The target is a nucleotidyltransferase domain-containing protein from the TACK group of archaea, and the chain used here may be one domain of a longer protein.

Target sequence: MDKHIIMDALERRKIHDNLGSYLEKIKMLILKVDPKAEIYLFGSVAEKKHTYSSDVDILVVTKENKLKILNELVKEEFTNFFEIHIKKPEEIGWYKKMAKLIRIF

The binder is a nanobody, a single antibody domain that usually reaches its target through three loops, CDR1, CDR2 and CDR3, held on a conserved framework. Residues are numbered sequentially along each chain as shown.

Starting design: EVQLVESGGGVVQPGGSLRLSCAASGSISDILIMAWYRQAPGKQRELVALITRDGTINSADSVKGRFTISRVNAKDTVYLQMNSLRPEDTALYYCYMLADEGGILRKYWGQGTLVTVSS

Predicted starting complex, target first:
Amino acid sequence: MDKHIIMDALERRKIHDNLGSYLEKIKMLILKVDPKAEIYLFGSVAEKKHTYSSDVDILVVTKENKLKILNELVKEEFTNFFEIHIKKPEEIGWYKKMAKLIRIF
Amino acid sequence: EVQLVESGGGVVQPGGSLRLSCAASGSISDILIMAWYRQAPGKQRELVALITRDGTINSADSVKGRFTISRVNAKDTVYLQMNSLRPEDTALYYCYMLADEGGILRKYWGQGTLVTVSS
Repeated sequence: MDKHIIMDALERRKIHDNLGSYLEKIKMLILKVDPKAEIYLFGSVAEKKHTYSSDVDILVVTKENKLKILNELVKEEFTNFFEIHIKKPEEIGWYKKMAKLIRIF
Repeated sequence: EVQLVESGGGVVQPGGSLRLSCAASGSISDILIMAWYRQAPGKQRELVALITRDGTINSADSVKGRFTISRVNAKDTVYLQMNSLRPEDTALYYCYMLADEGGILRKYWGQGTLVTVSS
């Protein structure tokens, strides 16, 4: 098994064990760019069907340029273990229809 | 699948220089961010420097003034010029690219290239 894969698994477990703390950090990074952003949890974590190998799926709803959001997120290495979807308000119809969304901020 | 391939690592004396290079093994569309991370033994992997598609650069405070990130927009290639190297810079250096592939964000990581700064 690749060393990169093993280290990713350990970090992913740490994130799942401390999820609330990491979600608060993600909120702070995003709201720095757009204080009106909406942030939702979805996917296997929101449905309580996840494993430690599961990505944590986040939907960010914002009118801001996604590159500005991503620039802030990439500064913190841990955010790379989240699946972050950045969509404008008019683009979230599929998420509302297809996923259980839990607003986290 | 497309792989990132790093090169340029090695052993160097304190005060020396190295240039790291990273290229994709195939085509990656719409790369938004290219970056270098590093991980020293017993430490968390940390961002060294990033460069965005629009040219914004961010570097860790510990490397500002010594390391310069650059990219070649016509190629999926990113560089890290490392000057005035210190023993604390010893780490495995990873190339990273974040791409928007048809509305889906995809992360690419290299396998790492070792940089050792020692006398």

No reliable placement on the target was predicted for this design, so its contacts cannot be described residue by residue. In the trials below, each variant was compared with the parent sequence, meaning the best design so far, and its substitutions were kept only if it ranked higher. All structures and outcomes were computed: a model predicted each complex and scored its interface, and nothing was measured in a laboratory.

## Trial 1: I33Y + L50V + D54F + L98Y

The variant combined I33Y in CDR1, L50V and D54F in CDR2, and L98Y in CDR3, and it underperformed the parent sequence in silico. The parent sequence was unchanged. Two substitutions replaced aliphatic side chains with larger aromatic ones, one shortened a leucine, and one exchanged a negative charge for an aromatic ring. Neither design had a dependable pose, so the contacts offer no explanation, and the drop cannot be assigned to any one of the four.

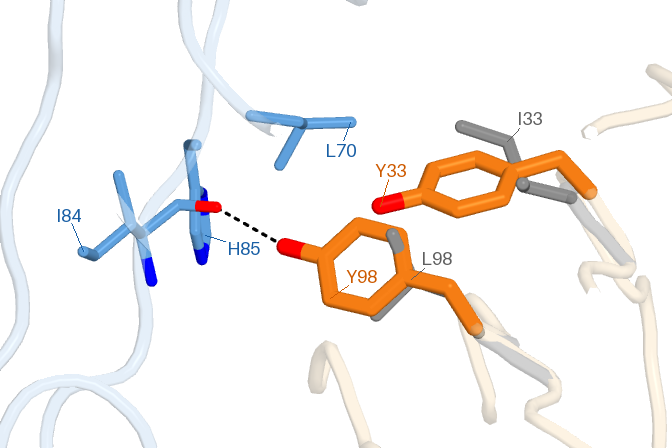
Close-up of I33Y and L98Y near target residues L70, I84 and H85, with the old binder laid onto the new pose; old side chains are gray, new ones orange and target residues blue. Each close-up shows one of several predicted models, with close polar atoms joined by dashes; only those that persist from model to model count as bonds in the text.

## Trial 2: I104R

I104R, a single substitution in CDR3, was computed to be favorable, and R104 was carried into the parent sequence. I104 had no contact that could be trusted. In the new model, R104 came lightly against the target's E83. Arginine is positively charged and glutamate negatively charged, so attraction between them probably contributed, although the modelled contact was still slight.

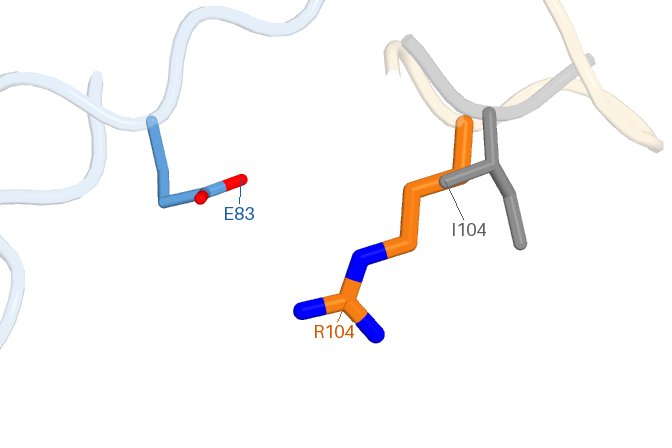
Close-up of I104R beside target residue E83.

## Trial 3: G103D

G103D, next to R104 in CDR3, came out level with the parent sequence, and so was not kept. The backbone of G103 had hydrogen-bonded to the target's K87; D103 lost that bond and only grazed H85. Around it, the binder's Y96 exchanged a hydrogen bond to N80 for one to T79, and K107 gained a salt bridge with E83 and packing against T79. In return, K107 gave up its hydrogen bond to the backbone of F82, and L32 came away from L70. Gains and losses may roughly have cancelled.

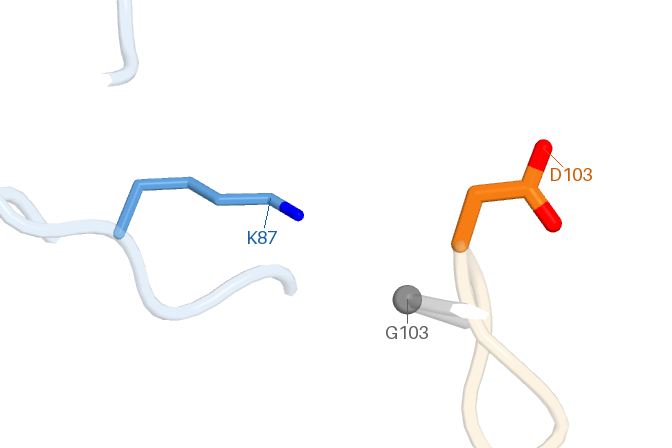
Close-up of G103D beside target residue K87.

## Trial 4: G103D + K107N

This variant paired G103D with K107N, also in CDR3, and was superior to the parent sequence by a large margin. D103 and N107 were both carried forward. K107 had hydrogen-bonded to the backbone of the target's N80 and F82 while lying against N80. The shorter, neutral N107 hydrogen-bonded instead to the backbone of T79 and N80. Elsewhere, L50 settled against N71, L98 against T79, and Y96 hydrogen-bonded to T79 rather than N80, while L32 again lost L70. G103D alone had made no clear difference, so the gain depended on having N107 beside D103. A compact amide appears to suit this stretch of target backbone better than a long charged chain; K107N without G103D was not tried.

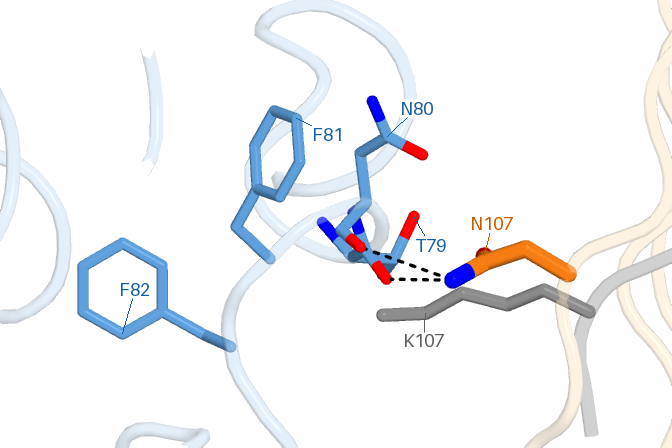
Close-up of K107N beside target residues T79, N80, F81 and F82.

## Trial 5: L50S + Y96P

L50S in CDR2 and Y96P in CDR3 together made a variant far inferior by the score, and the parent sequence stood. L50 had rested on the target's N71 and V74. Y96 had covered V74 and hydrogen-bonded to T79. With both replaced, no trustworthy pose remained. Serine is small and polar, and proline has neither an aromatic ring nor a hydroxyl, so both changes plausibly removed useful contact; the pair does not show which mattered more.

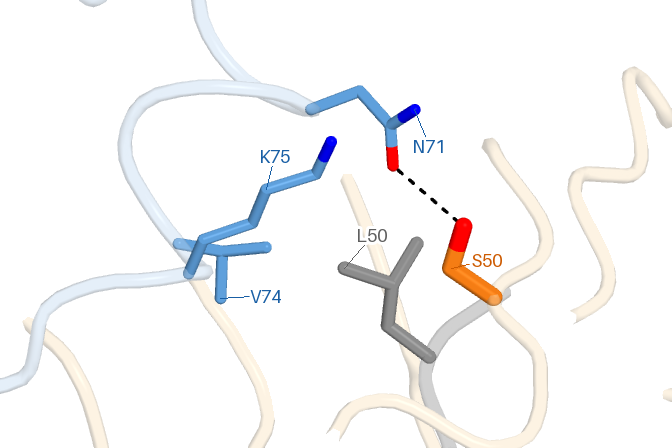
Close-up of L50S beside target residues N71, V74 and K75.

## Trial 6: L98F + D100Y

The variant joined L98F and D100Y, both in CDR3, and was computed to be strongly unfavorable. Neither substitution was kept. In the parent sequence, L98 packed against the target's L70 and T79, and D100 formed a salt bridge with K66. The variant was modelled in a different pose: F98 lay among the target's L41, I102, I104 and F105, while Y100 hydrogen-bonded to the backbone of V45 and leaned on K48 and K49. Tyrosine cannot replace aspartate's charge opposite K66, which may have helped to release the original pose, but the two effects cannot be separated.

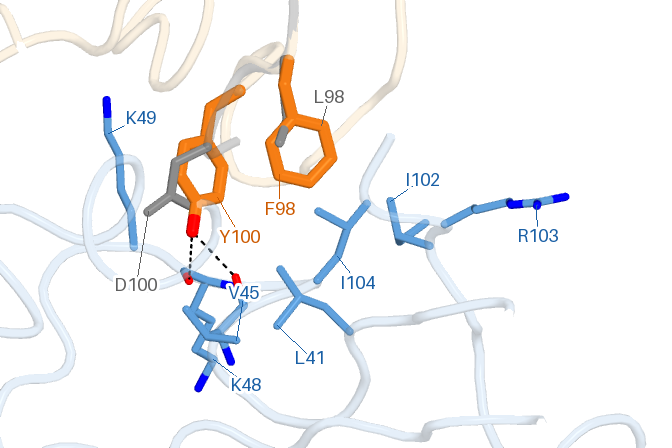
Close-up of L98F and D100Y near target residues L41, V45, K48, K49, I102, R103 and I104, with the old binder laid onto the new pose.

## Trial 7: S29P + M34K + R53Q + G102Y

With S29P and M34K in CDR1, R53Q in CDR2 and G102Y in CDR3, the variant outperformed the parent sequence in silico. All four substitutions were carried forward. Only Q53 gained a steady contact of its own, lying against the target's L67, where R53 had made none. P29 and K34 touched nothing consistently, as before, and Y102 lost the faint contact G102 had made with K87. Among unchanged binder residues, D103 formed a salt bridge with K87, the side chain of N107 added a hydrogen bond to T79, and W109 packed against E77, while L105 left L70. These new contacts may account for the gain, but it belongs to the group of four, not to any one member.

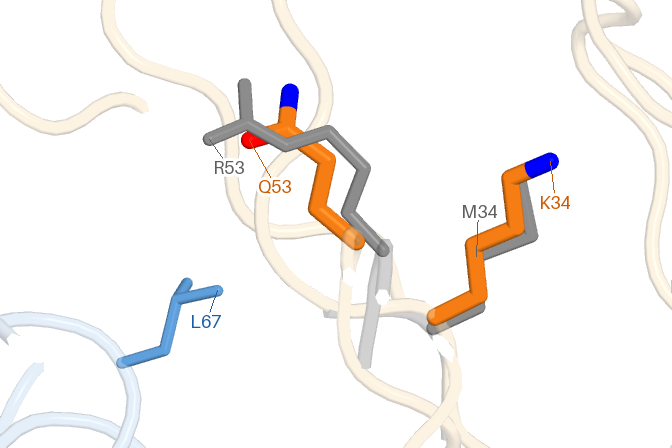
Close-up of R53Q and M34K beside target residue L67.

## Trial 8: R104I

R104I restored the isoleucine that first occupied this CDR3 position, and the variant fell far below the parent sequence. R104 was retained. By this stage R104 both packed against the target's E83 and formed a salt bridge with it. With I104, the confident pose disappeared. Isoleucine has no charge to offer E83, which is the likeliest reason. As a single substitution, this result bears directly on position 104.

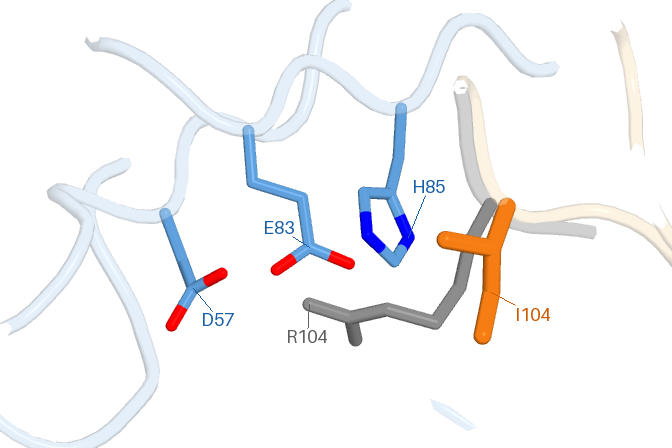
Close-up of R104I beside target residues D57, E83 and H85.

## Trial 9: L32P + D54S + Y96D + N107F

This variant changed all three loops, with L32P in CDR1, D54S in CDR2, and Y96D and N107F in CDR3. It was far inferior by the score, and nothing was kept. L32 had packed against the target's K66 and L67, and D54 against L67. Y96 had covered V74 and hydrogen-bonded to T79, while N107 had hydrogen-bonded to both the side chain and the backbone of T79. No reliable pose survived. Losing four contacting side chains at once is a reasonable explanation, though the share of each is unknown.

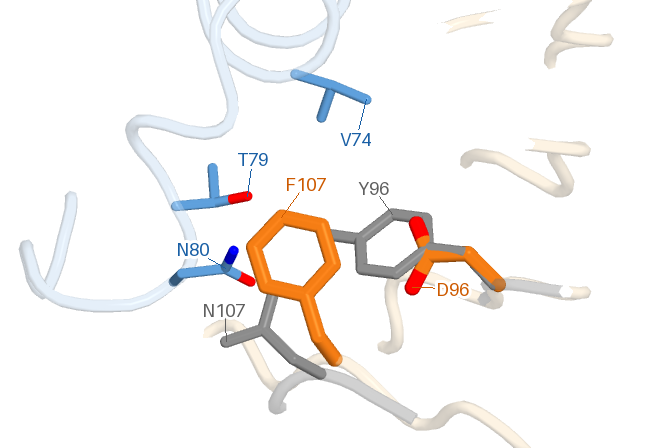
Close-up of N107F and Y96D beside target residues V74, T79 and N80, with the variant laid onto the earlier design's pose.

## Trial 10: L50I + L98R

L50I in CDR2 and L98R in CDR3 gave a variant that badly underperformed the parent sequence in silico, which therefore stayed in place. L50 had rested on the target's N71, and L98 on L70 and T79; afterward neither position had a dependable contact. L50I is a mild change between two aliphatic residues, whereas L98R puts a charge where a greasy side chain had met L70. The arginine is the more likely culprit, but the two were not tested apart.

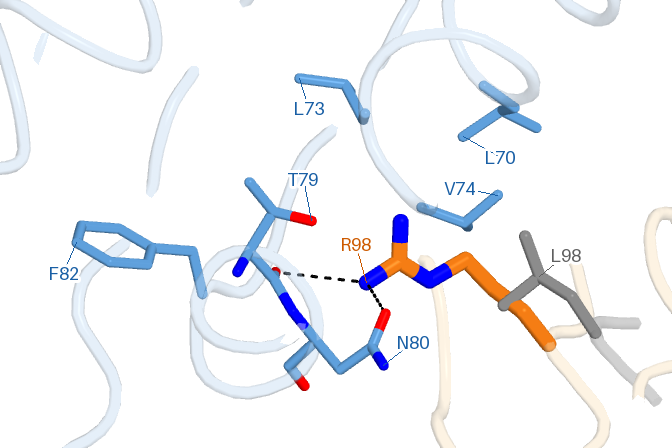
Close-up of L98R beside target residues L70, L73, V74, T79, N80 and F82.

## Trial 11: N107D

N107D, a lone substitution in CDR3, was computed to be unfavorable, and N107 was kept. The two side chains are nearly the same size, but aspartate is negatively charged and lacks the amide. D107 still hydrogen-bonded to the target's T79 and packed against T79 and N80, yet it lost the bond to the backbone of T79. Q53, in CDR2, also came away from L67. The neutral amide seems to fit this spot better than the acid.

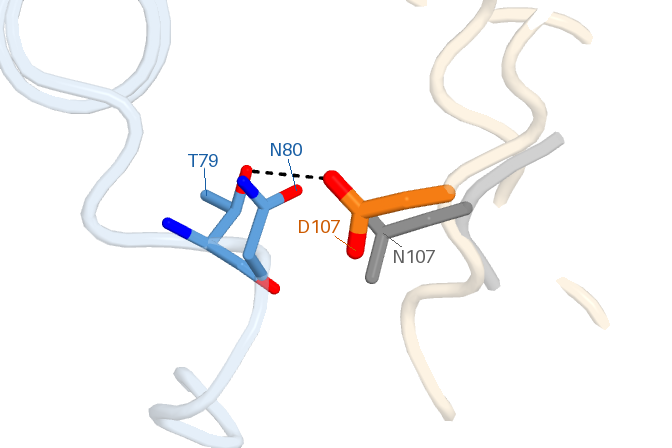
Close-up of N107D beside target residues T79 and N80.

## Trial 12: L32M + I33V

The neighboring CDR1 substitutions L32M and I33V produced a variant that ranked far below the parent sequence, and both were dropped. M32 kept L32's contacts with the target's K66 and L67 and added L70. V33 held on to V74 but lost L70, as might be expected of a smaller side chain. L50 gained V74, while N107 lost its hydrogen bond to the side chain of T79. These modest shifts do not explain so large a fall.

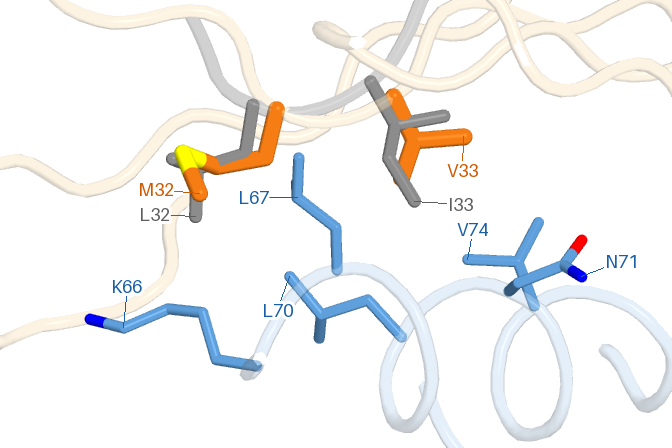
Close-up of L32M and I33V beside target residues K66, L67, L70, N71 and V74.

## Trial 13: L50S + Y96D

L50S in CDR2 was joined by Y96D in CDR3, and the variant was computed to be strongly unfavorable. The parent sequence remained as it was. Here a pose could still be read. S50 only brushed the target's N71 and V74, where L50 had packed against N71, and D96 made no steady contact, forfeiting Y96's packing on V74 and hydrogen bond to T79. T52 gained N71 and N107 gained N80, but Q53 lost L67, the backbone of L105 lost its hydrogen bond to E83, and N107 lost its bond to the side chain of T79. Small or charged side chains probably could not replace the surfaces of leucine and tyrosine.

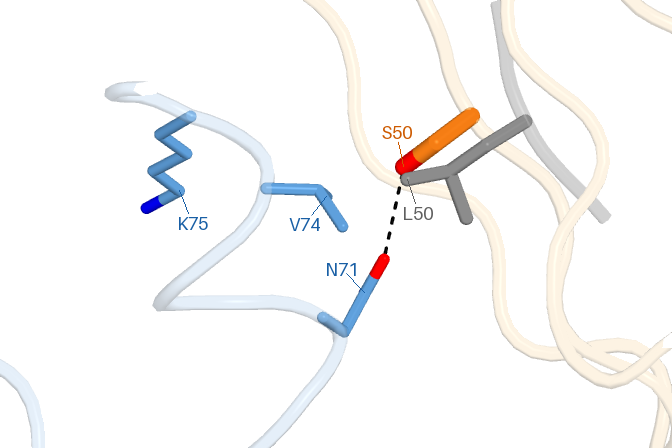
Close-up of L50S beside target residues N71, V74 and K75.

## Trial 14: T52V + A99S

T52V in CDR2 and A99S in CDR3 left the variant on a par with the parent sequence, so neither was adopted. T52 had just reached the target's L67; V52 packed against both L67 and N71, as its more hydrophobic side chain might allow. L105 also gained L70. Against that, L50 lost N71 and Q53 lost L67. Position 99 had no steady contact before or after. The new packing seems to have replaced old packing rather than added to it.

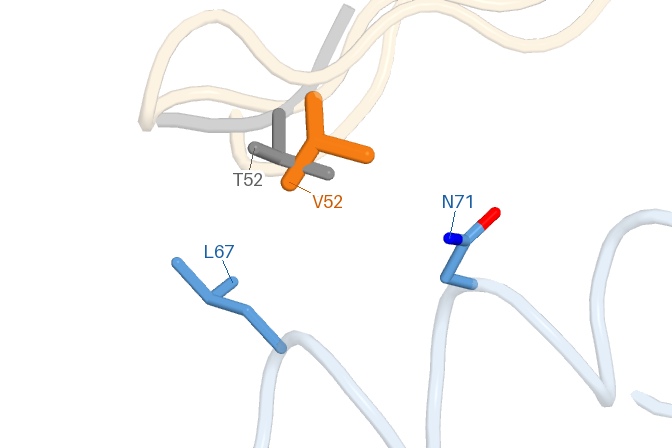
Close-up of T52V beside target residues L67 and N71.

## Trial 15: L50E + Y96P

L50E in CDR2 and Y96P in CDR3 made a variant far inferior by the score, and the parent sequence was retained. L50's packing on the target's N71 and Y96's contacts with V74 and T79 gave way to no confident placement at all. Glutamate brings a negative charge in place of a greasy side chain, and proline lacks tyrosine's ring and hydroxyl. Either loss could have hurt, and the pair leaves the question open.

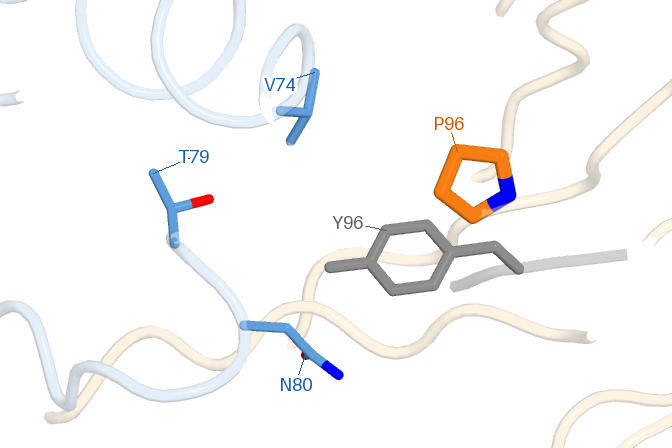
Close-up of Y96P beside target residues V74, T79 and N80.

## Trial 16: I33S + Q53H + Y96I + D103T

The variant carried I33S in CDR1, Q53H in CDR2, and Y96I and D103T in CDR3, and it greatly underperformed the parent sequence in silico. None of the four was kept. I33 had packed against the target's L70 and V74, Q53 against L67, and Y96 against V74 with a hydrogen bond to T79. D103 had formed a salt bridge with K87 and a hydrogen bond to Y95. The variant had no dependable pose. Threonine cannot supply D103's charge, and serine offers little of I33's hydrophobic surface, but the result speaks only for the four together.

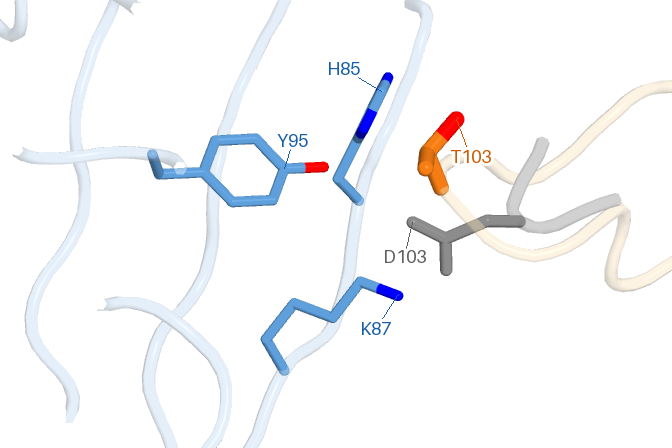
Close-up of D103T beside target residues H85, K87 and Y95.

## The final design

The best design was the one reached in trial 7. It differs from the start by S29P, M34K, R53Q, G102Y, G103D, I104R and K107N, ranked far above it, and has an interface predicted with moderate confidence.

Final design: EVQLVESGGGVVQPGGSLRLSCAASGSIPDILIKAWYRQAPGKQRELVALITQDGTINSADSVKGRFTISRVNAKDTVYLQMNSLRPEDTALYYCYMLADEYDRLRNYWGQGTLVTVSS

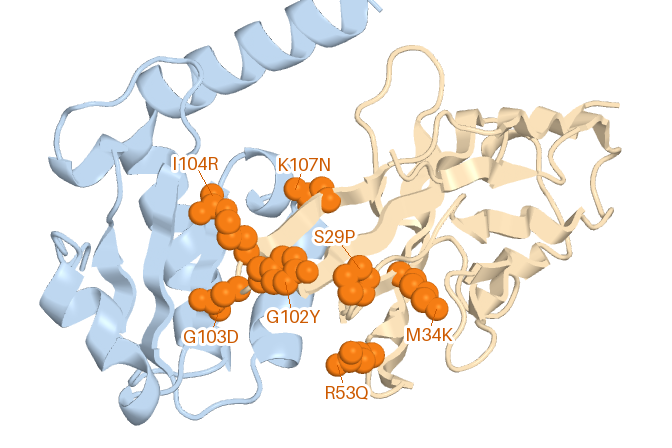
The whole final complex, with the target in pale blue, the binder in pale orange, and the side chains that differ from the start shown as orange spheres.

## What this target wants from a binder

The predictions favor a binder with a hydrophobic center and well-placed charges around it. In the center, the binder's L32, I33, L50, Y96 and L98 covered the target's K66, L67, L70, N71, V74 and T79. Aliphatic side chains are favored at 32, 33, 50 and 98, and tyrosine at 96, where it also hydrogen-bonded to T79. Every variant altering these positions ranked lower, but always with several substitutions together, so the case for each residue is suggestive rather than settled.

The clearest single lesson is at position 104. Arginine facing E83 was favored when it was introduced, and restoring isoleucine was strongly disfavored. Position 107 is nearly as clear: asparagine outranked aspartate directly, and outranked lysine when D103 was present. A small, neutral amide is favored beside T79.

Other charges look useful with less certainty. D103 was neutral alone but part of a large gain with N107, and later paired with K87. D100 faced K66, and the framework's R45 faced E77. Also from the framework, Y37 and W109 packed against E77, and Y37 hydrogen-bonded to the backbone of V74; these three framework residues were never varied. Position 52 seems tolerant, since valine with A99S changed nothing overall.

The predictions advise against placing charged or small polar side chains in the hydrophobic center, proline at 32 or 96, or an uncharged residue opposite E83. They also caution that similar side chains are not always interchangeable: L32M + I33V kept most contacts and still ranked far lower.